Designing an antibody Fv against a Paenibacillus carrier domain

The target is a carrier domain-containing protein from Paenibacillus, possibly one domain of a longer chain.

Target sequence: MTNSTDQALFQTVREAVVTVMKRNVELNENTKLSDEGLDSITTVRLLVQLEKKLSIQFREEDLTLDNFVTISSIMAMLGKYGVTA

Starting Fv: VH: EVQLQESGPSLVKPSQTLSLTCSVTGDLKRLIILSWIRKFPGNKLEYMGYIELGGNTNYHPSLKSRISITRDTSKNQYYLQLNSVTTEDTATYYCARAAMDYWGQGTSVTVSS VL: DIVLTQSPATLSVTPGDSVSLSCRASQSVEDALHWYQQKSHESPRLLIKYTDVLLSGIPSRFSGSGSGTDFTLSINSVETEDFGMYFCQQQYSNAFTFGGGTKLEIK

This is the structural model for those sequences.
């Protein structure tokens, strides 16, 4: 995480994750979200939070477990949507 | 693309077990939380329970003693078992994905002698 | 269980009218409230997820609003294809529940 655009997107995704997990956790871009309690139902809620915050609609092909392992993987997937923080 | 199709018997006798199958097509790696919902005569919808990709289940408390939701990932199939049915279990049964944005066609089940 | 109360039970309108359907929750569901349409002999169709997110392919005459315990589905200029049942559903708790439905019918 080395520039202001990446840092802004990181904070947006981090805030969405904290919101859906309903607890204050320390997260960096490489934290495995499942280790912190992100399960399938919480991931669905995260999808919707991100869609609202970023004004996007995720395509079905992107809704895979591999894309939600870390904040870094979520940010990489969001790059397909031309997202700016 | 994910598609859902329910199958099973249309008639079950009271006290028997209702067994239904939801067949899923599409990418197996997708985030699938599979729910079972039923619609009673009179248009009332009842959420029954779900199973998530890791196999954990959550059941509506009113059904918890009689319901079982299971899966076979090698067959892309999800199963509903409802024990000790009565005529009050007569309904159209649906499987649906998380946020219930995809529903199967539904299968009508009558519980009658 | 979170009880969802929909009102009115039946709403009779002429095509072209604008209508609002109410859903009230017995406790806060934040924004985790969804709206479904079900026409005769069809499966329910998700119209709006999470209060106000319109699904792709749903006409823009449909909209949702509200938060917490009070939610509204609005249809601007009802068309003949819109008649049917409308259900709200909460996904805030793991014990998901549905409202009793509102029947939208032609006057």
């Amino acid at each position: 995480m080395t520039n202001s655009t990446d840092q802004a997107l990181f904070q947006t995704v981090r805030e969405a994750v904290v919101t859906v997990m309903k607890r204050n956790v320390e997260l960096n871009e490489n934290t495995k979200l499942s280790d912190e309690g992100l399960d399938s139902i919480t991931t669905v809620r995260l999808l919707v939070q991100l869609e609202k915050k970023l004004s996007i609609q995720f395509r079905e092909e992107d809704l895979t477990l591999d894309n939600f392992v870390t904040i870094s993987s979520i940010m990489a997937m969001l790059g397909k949507y031309g997202v700016t923080a | 693309e994910v598609q859902l199709q329910e199958s099973g018997p249309s008639l079950v006798k009271p006290s028997q077990t209702l067994s239904l199958t939801c067949s899923v097509t599409g990418d197996l790696k997708r985030l699938i939380i599979l729910s079972w919902i039923r619609k009673f005569p009179g248009n009332k919808l009842e959420y029954m329970g779900y199973i998530e990709l890791g196999g954990n289940t959550n059941y509506h408390p009113s059904l918890k003693s009689r319901i079982s939701i299971t899966r076979d990932t090698s067959k892309n199939q999800y199963y509903l078992q409802l024990n000790s049915v009565t005529t009050e279990d007569t309904a159209t049964y649906y499987c649906a994905r998380a946020a219930m944005d995809y529903w199967g066609q539904g299968t009508s089940v009558t519980v009658s002698s | 269980d979170i009880v969802l109360t929909q009102s009115p039970a039946t709403l009779s309108v002429t095509p072209g009218d604008s209508v609002s359907l109410s859903c009230r929750a017995s406790q806060s569901v934040e924004d985790a409230l969804h709206w479904y349409q079900q026409k005769s002999h069809e499966s329910p169709r998700l119209l709006i997820k999470y209060t106000d997110v319109l699904l792709s392919g749903i006409p823009s005459r449909f909209s949702g609003s509200g938060s917490g315990t009070d939610f509204t589905l609005s249809i601007n200029s009802v068309e003949t294809e819109d008649f049917g049942m409308y259900f709200c559903q909460q996904q805030y708790s793991n014990a998901f529940t549905f409202g009793g439905g509102t029947k939208l019918e032609i006057k």

The site is largely helical, running from S40 to K52, with D39 just before it and an acidic and hydrophobic stretch from E60 to D66 alongside. Target residues carry no prefix, while H: and L: mark the antibody's heavy and light chains, each numbered sequentially. All structures and binding changes here come from computation, not measurement. Each variant is compared with the working design, the best so far, and its substitutions are kept only where stated.

1. The first variant is H:L31V/H:I33T/L:S56P/L:F96N. H:L31 packs against T43, L63, L65 and F68, and H:I33 against S40 and I41, while L:S56 grazes Q57 and L:F96 grazes I41. The combination is predicted to impair binding severely. No reliable pose emerges, so the cause is uncertain, though smaller or more polar side chains may cover the hydrophobic surface poorly.

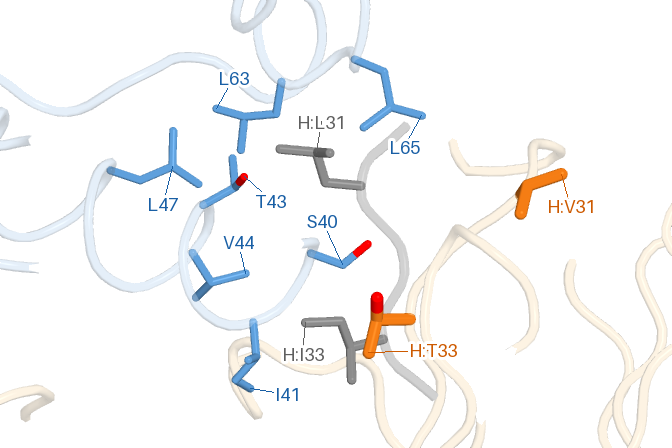
H:L31V/H:I33T overlaid on the earlier pose near S40, I41, T43 and L65, with old side chains gray, new ones orange and target residues blue. Dashes in these pictures mark polar contacts in a single prediction; a bond that most other predictions lack is treated as absent in the text.

2. H:I33A/H:Y50V/H:R97H alters the contact with S40 and I41, a light touch on I41 and a salt bridge to E60, respectively. It is predicted to diminish binding. The complex cannot be placed confidently, but mostly uncharged histidine would be a poor partner for E60.

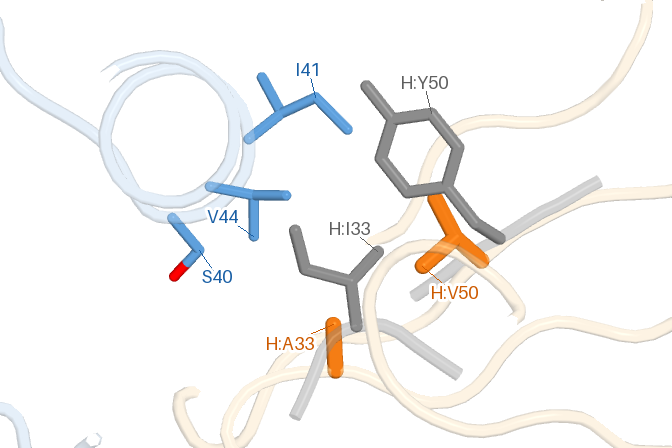
H:I33A/H:Y50V overlaid on the earlier pose beside S40, I41 and V44.

3. In H:I33V/L:S56K, the isoleucine being replaced rests on S40 and I41, and the serine brushes Q57. Predicted binding is essentially unchanged. Both new residues keep those contacts, although H:L31 loses a backbone hydrogen bond to L63. Valine seems large enough here.

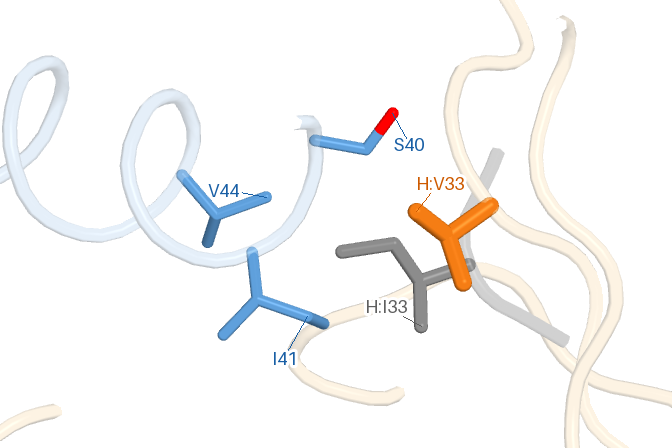
H:I33V beside S40, I41 and V44.

4. H:I32L/H:M100Y/L:L55A replaces three residues that make no steady contact with the target. The variant is predicted to improve binding and becomes the working design. The new residues make no steady contact either, and L:D31 gains a hydrogen bond to Q49. The benefit may be indirect, as the contacts do little to explain it.

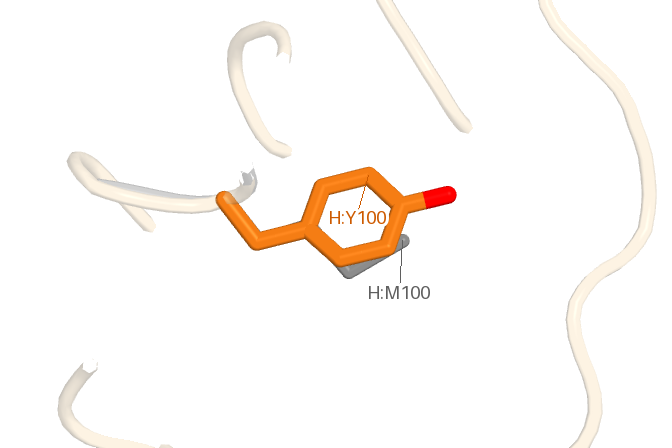
H:M100Y, with no target residue close enough to draw.

5. Next comes H:L31F/L:Y50F/L:L54M. In the working design H:L31 has no lasting contact, L:Y50 lies against R45 and V48, and L:L54 skims Q57. The prediction shows no appreciable change in binding. L:F50 keeps the packing and hydrogen-bonds to K52 through its backbone, suggesting that the tyrosine hydroxyl is dispensable.

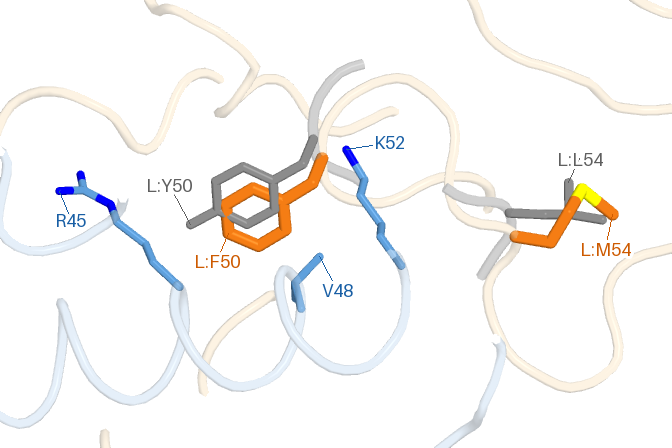
L:Y50F/L:L54M with R45, V48 and K52.

6. H:I33V/H:E52Q/H:A99L/L:V53L changes residues that touch S40 and I41, hydrogen-bond to S40, pack on V44 and lean on K52, respectively. These substitutions are predicted to boost binding and are carried forward. H:Q52 hydrogen-bonds to D39, S40 and the backbone of S40 and I41, while H:L99 reaches V48 as well as V44. Removing a negative charge beside D39 and enlarging a hydrophobic contact probably outweigh lost light-chain contacts with Q49 and R45.

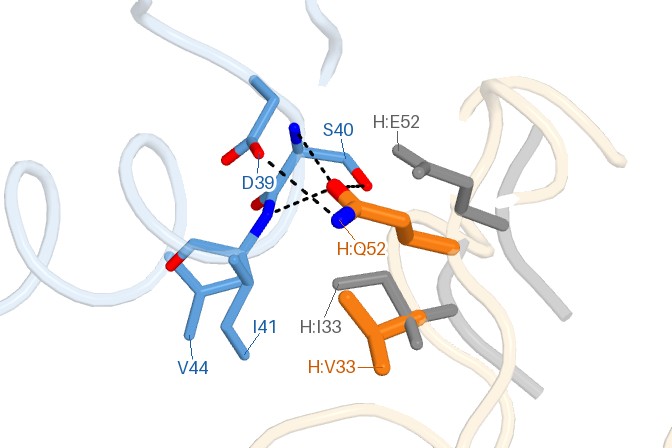
H:E52Q/H:I33V beside D39, S40, I41 and V44.

7. H:Y50V/L:Y92H replaces one tyrosine that packs on I41 and another at the edge of K22. The pair is predicted to impair binding. Although the L:H92 backbone bonds to R45, H:V50 scarcely reaches I41 and H:A98 loses V44. Thinner hydrophobic packing is a likely cause.

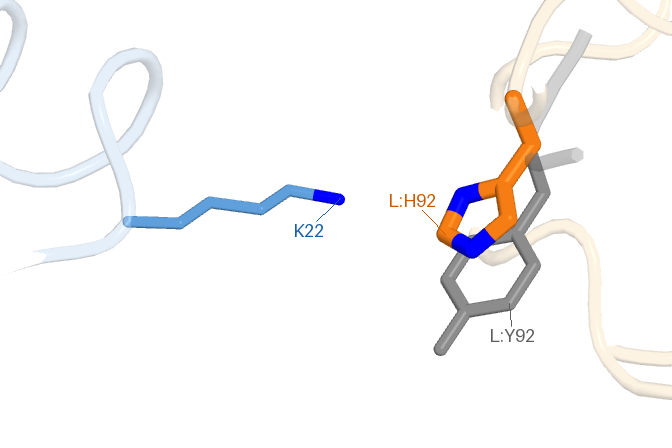
L:Y92H near K22.

8. In H:R30N/H:Q52H/H:Y102H/L:L53E, the original arginine lies along E60 and E61, the glutamine bonds around D39 to I41, the tyrosine touches E60 and the leucine touches K52. This set is predicted to diminish binding sharply. No dependable pose remains. Losing both a positive charge near the glutamates and the glutamine's hydrogen bonds may contribute.

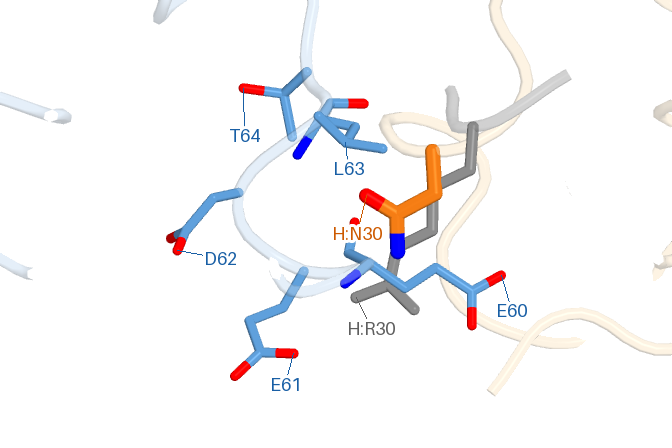
H:R30N beside the stretch from E60 to T64.

9. H:Q52E/H:L99A/L:T51A reverts the residue bonded to D39 and the one covering V44 and V48, and trims a threonine with no steady contact. It is predicted to impair binding. H:E52 puts a like charge beside D39 and keeps only the bond to the S40 backbone, while H:A99 merely grazes V44. This supports the explanation for variant 6 without separating the two positions.

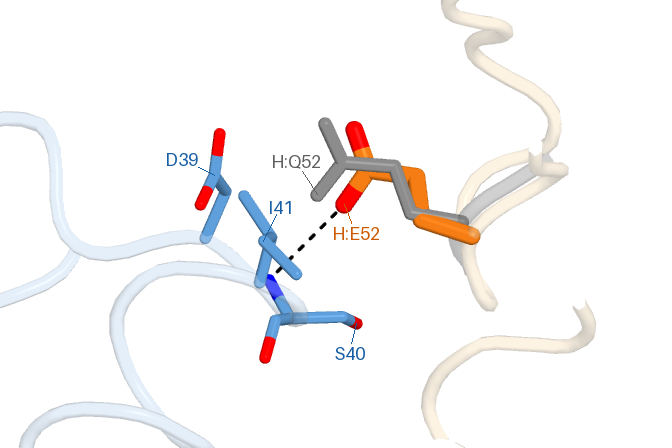
H:Q52E beside D39, S40 and I41.

10. H:A98L/L:Y92N changes an alanine against V44 and the tyrosine that brushes K22. The variant is predicted to improve binding and is the new working design. H:L98 only skims I41 and V44, and L:N92 stays marginal. However, H:Y100 now packs on L47 and V48 and hydrogen-bonds to E51, and H:D101 no longer crowds the like-charged E60. The gain plausibly comes from a resettled CDR-H3 loop.

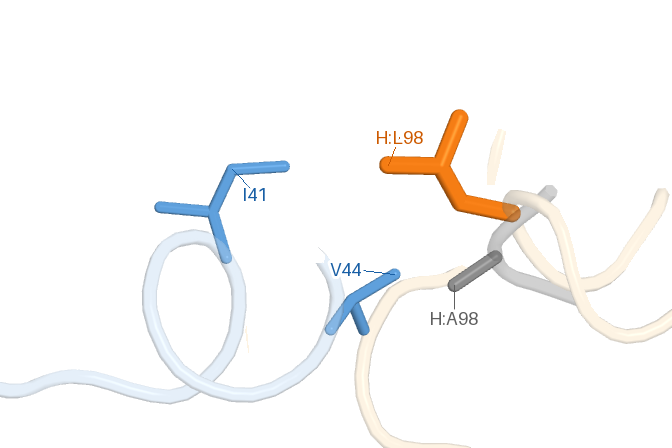
H:A98L near I41 and V44.

11. The next variant is H:Y50D/H:L53N/H:L99N/H:Y100D. H:Y50 packs on I41, H:L53 on S40 and L65, and H:L99 on V44, while H:Y100 spans V44, L47, V48, E51 and L63. The changes are predicted to diminish binding greatly. The pose shifts, H:D100 holds no steady contact and H:D50 hardly meets I41. Small polar groups appear ill suited to this hydrophobic face.

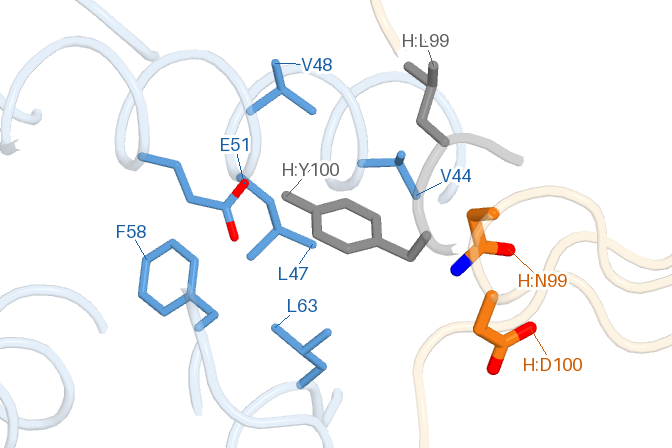
H:Y100D/H:L99N with V44, L47, V48, E51, F58 and L63.

12. H:Y50S/H:Q52R replaces the ring on I41 and the amide bonded to D39 and S40. Together they are predicted to impair binding markedly. H:R52 forms a salt bridge with D39, but the glutamine's hydrogen bonds vanish, H:S50 loses I41 and H:L53 no longer packs on S40. The charge pair apparently cannot repay these losses.

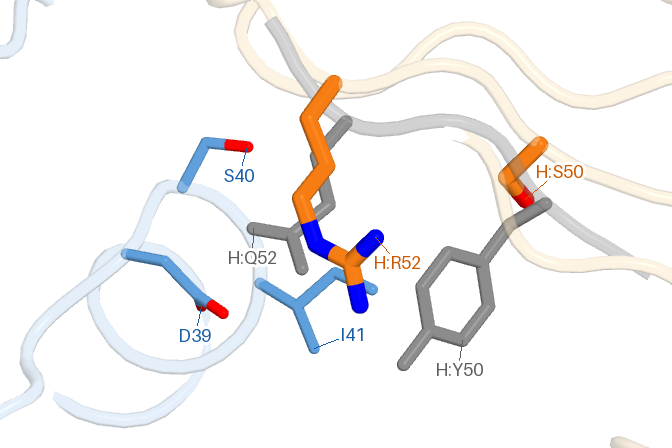
H:Q52R/H:Y50S beside D39, S40 and I41.

13. H:Q52E/H:Y100M restores the starting residues in place of the glutamine at D39 and the tyrosine lying across the helix. This is predicted to diminish binding by a large margin. H:E52 again faces a like charge, and H:M100 makes no lasting contact. Repulsion and the loss of broad aromatic packing probably both count.

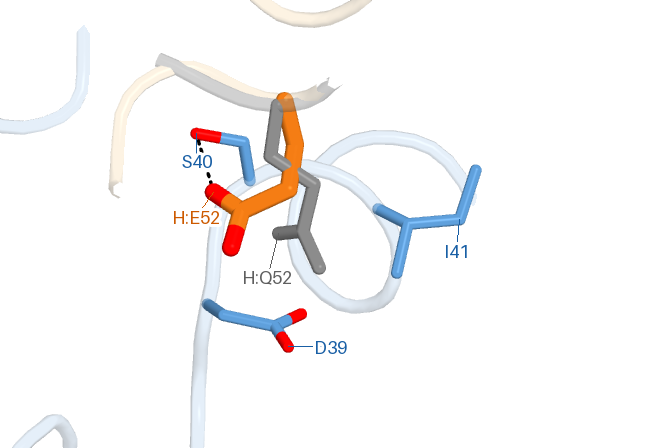
H:Q52E with D39, S40 and I41.

14. In H:R30K/L:T51A/L:Q91S, only the arginine starts with steady contacts, on E60 and E61. The variant is predicted to impair binding. H:K30 retains just E60 and L:K49 loses V48, although the L:S91 backbone and L:N94 gain hydrogen bonds to R45. These mixed changes leave the cause unclear.

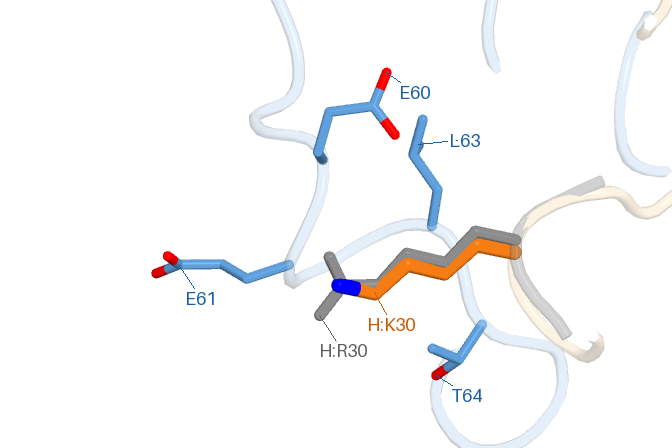
H:R30K near E60, E61, L63 and T64.

15. H:R30K/H:L31I/L:S93N changes the same arginine on E60 and E61, along with two residues lacking steady contacts. It is predicted to boost binding and becomes the working design. H:K30 packs on E60 and T64, and H:L32 takes over packing on S40 from H:V33. H:I31 and L:N93 make no steady contact. Since H:R30K also appears in variant 14, its effect may depend on the accompanying substitutions, perhaps through the shape of CDR-H1.

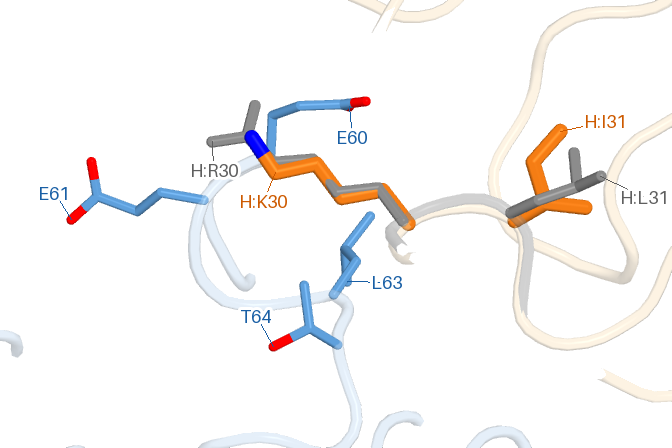
H:R30K/H:L31I near E60, E61, L63 and T64.

16. Now consider H:L32K/H:L98V/L:D31K. H:L32 nestles among S40, V44, L63, T64 and L65, H:L98 packs on V44, and L:D31 forms a salt bridge with K52. The trio is predicted to impair binding severely. H:K32 only brushes S40, H:V98 only brushes V44, and L:K31 confronts K52 with a like charge. The lysines probably spoil both a hydrophobic contact and a charge pair.

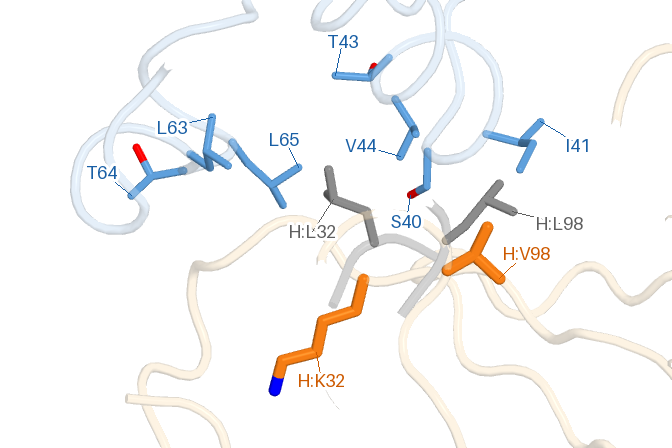
H:L32K/H:L98V with S40, I41, T43, V44 and L63 to L65.

The best design overall is variant 15, which accumulates the substitutions of variants 4, 6, 10 and 15. It has a confidently modelled interface and is predicted to bind far better than the starting Fv.

Final Fv: VH: EVQLQESGPSLVKPSQTLSLTCSVTGDLKKILVLSWIRKFPGNKLEYMGYIQLGGNTNYHPSLKSRISITRDTSKNQYYLQLNSVTTEDTATYYCARLLYDYWGQGTSVTVSS VL: DIVLTQSPATLSVTPGDSVSLSCRASQSVEDALHWYQQKSHESPRLLIKYTDLLASGIPSRFSGSGSGTDFTLSINSVETEDFGMYFCQQQNNNAFTFGGGTKLEIK

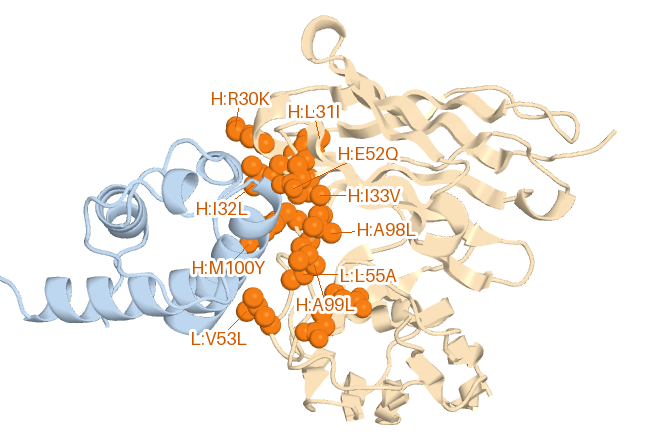
The final complex, with the target pale blue, the binder pale orange and side chains that differ from the start as orange spheres.

The predictions favor hydrophobic cover over I41, V44, L47, V48, L63 and L65. Tyrosine at H:50 and valine at H:33 meet I41, leucines at H:32 and H:53 meet L65, and leucines at H:98 and H:99 meet V44. Tyrosine at H:100 spans the helix and hydrogen-bonds to E51. Beside D39 and S40, the favored residue is glutamine at H:52, whose neutral amide can both donate and accept hydrogen bonds.

Around this core, the models favor complementary charges: H:K29 with D66, H:R97 with E60, L:K49 with E51, and L:D31 and L:D52 with K52. They disfavor an acid beside D39, a base beside K52, a smaller residue at H:50, and polar or charged replacements in the hydrophobic core. Because every variant combines substitutions, these preferences are inferred from patterns rather than isolated effects.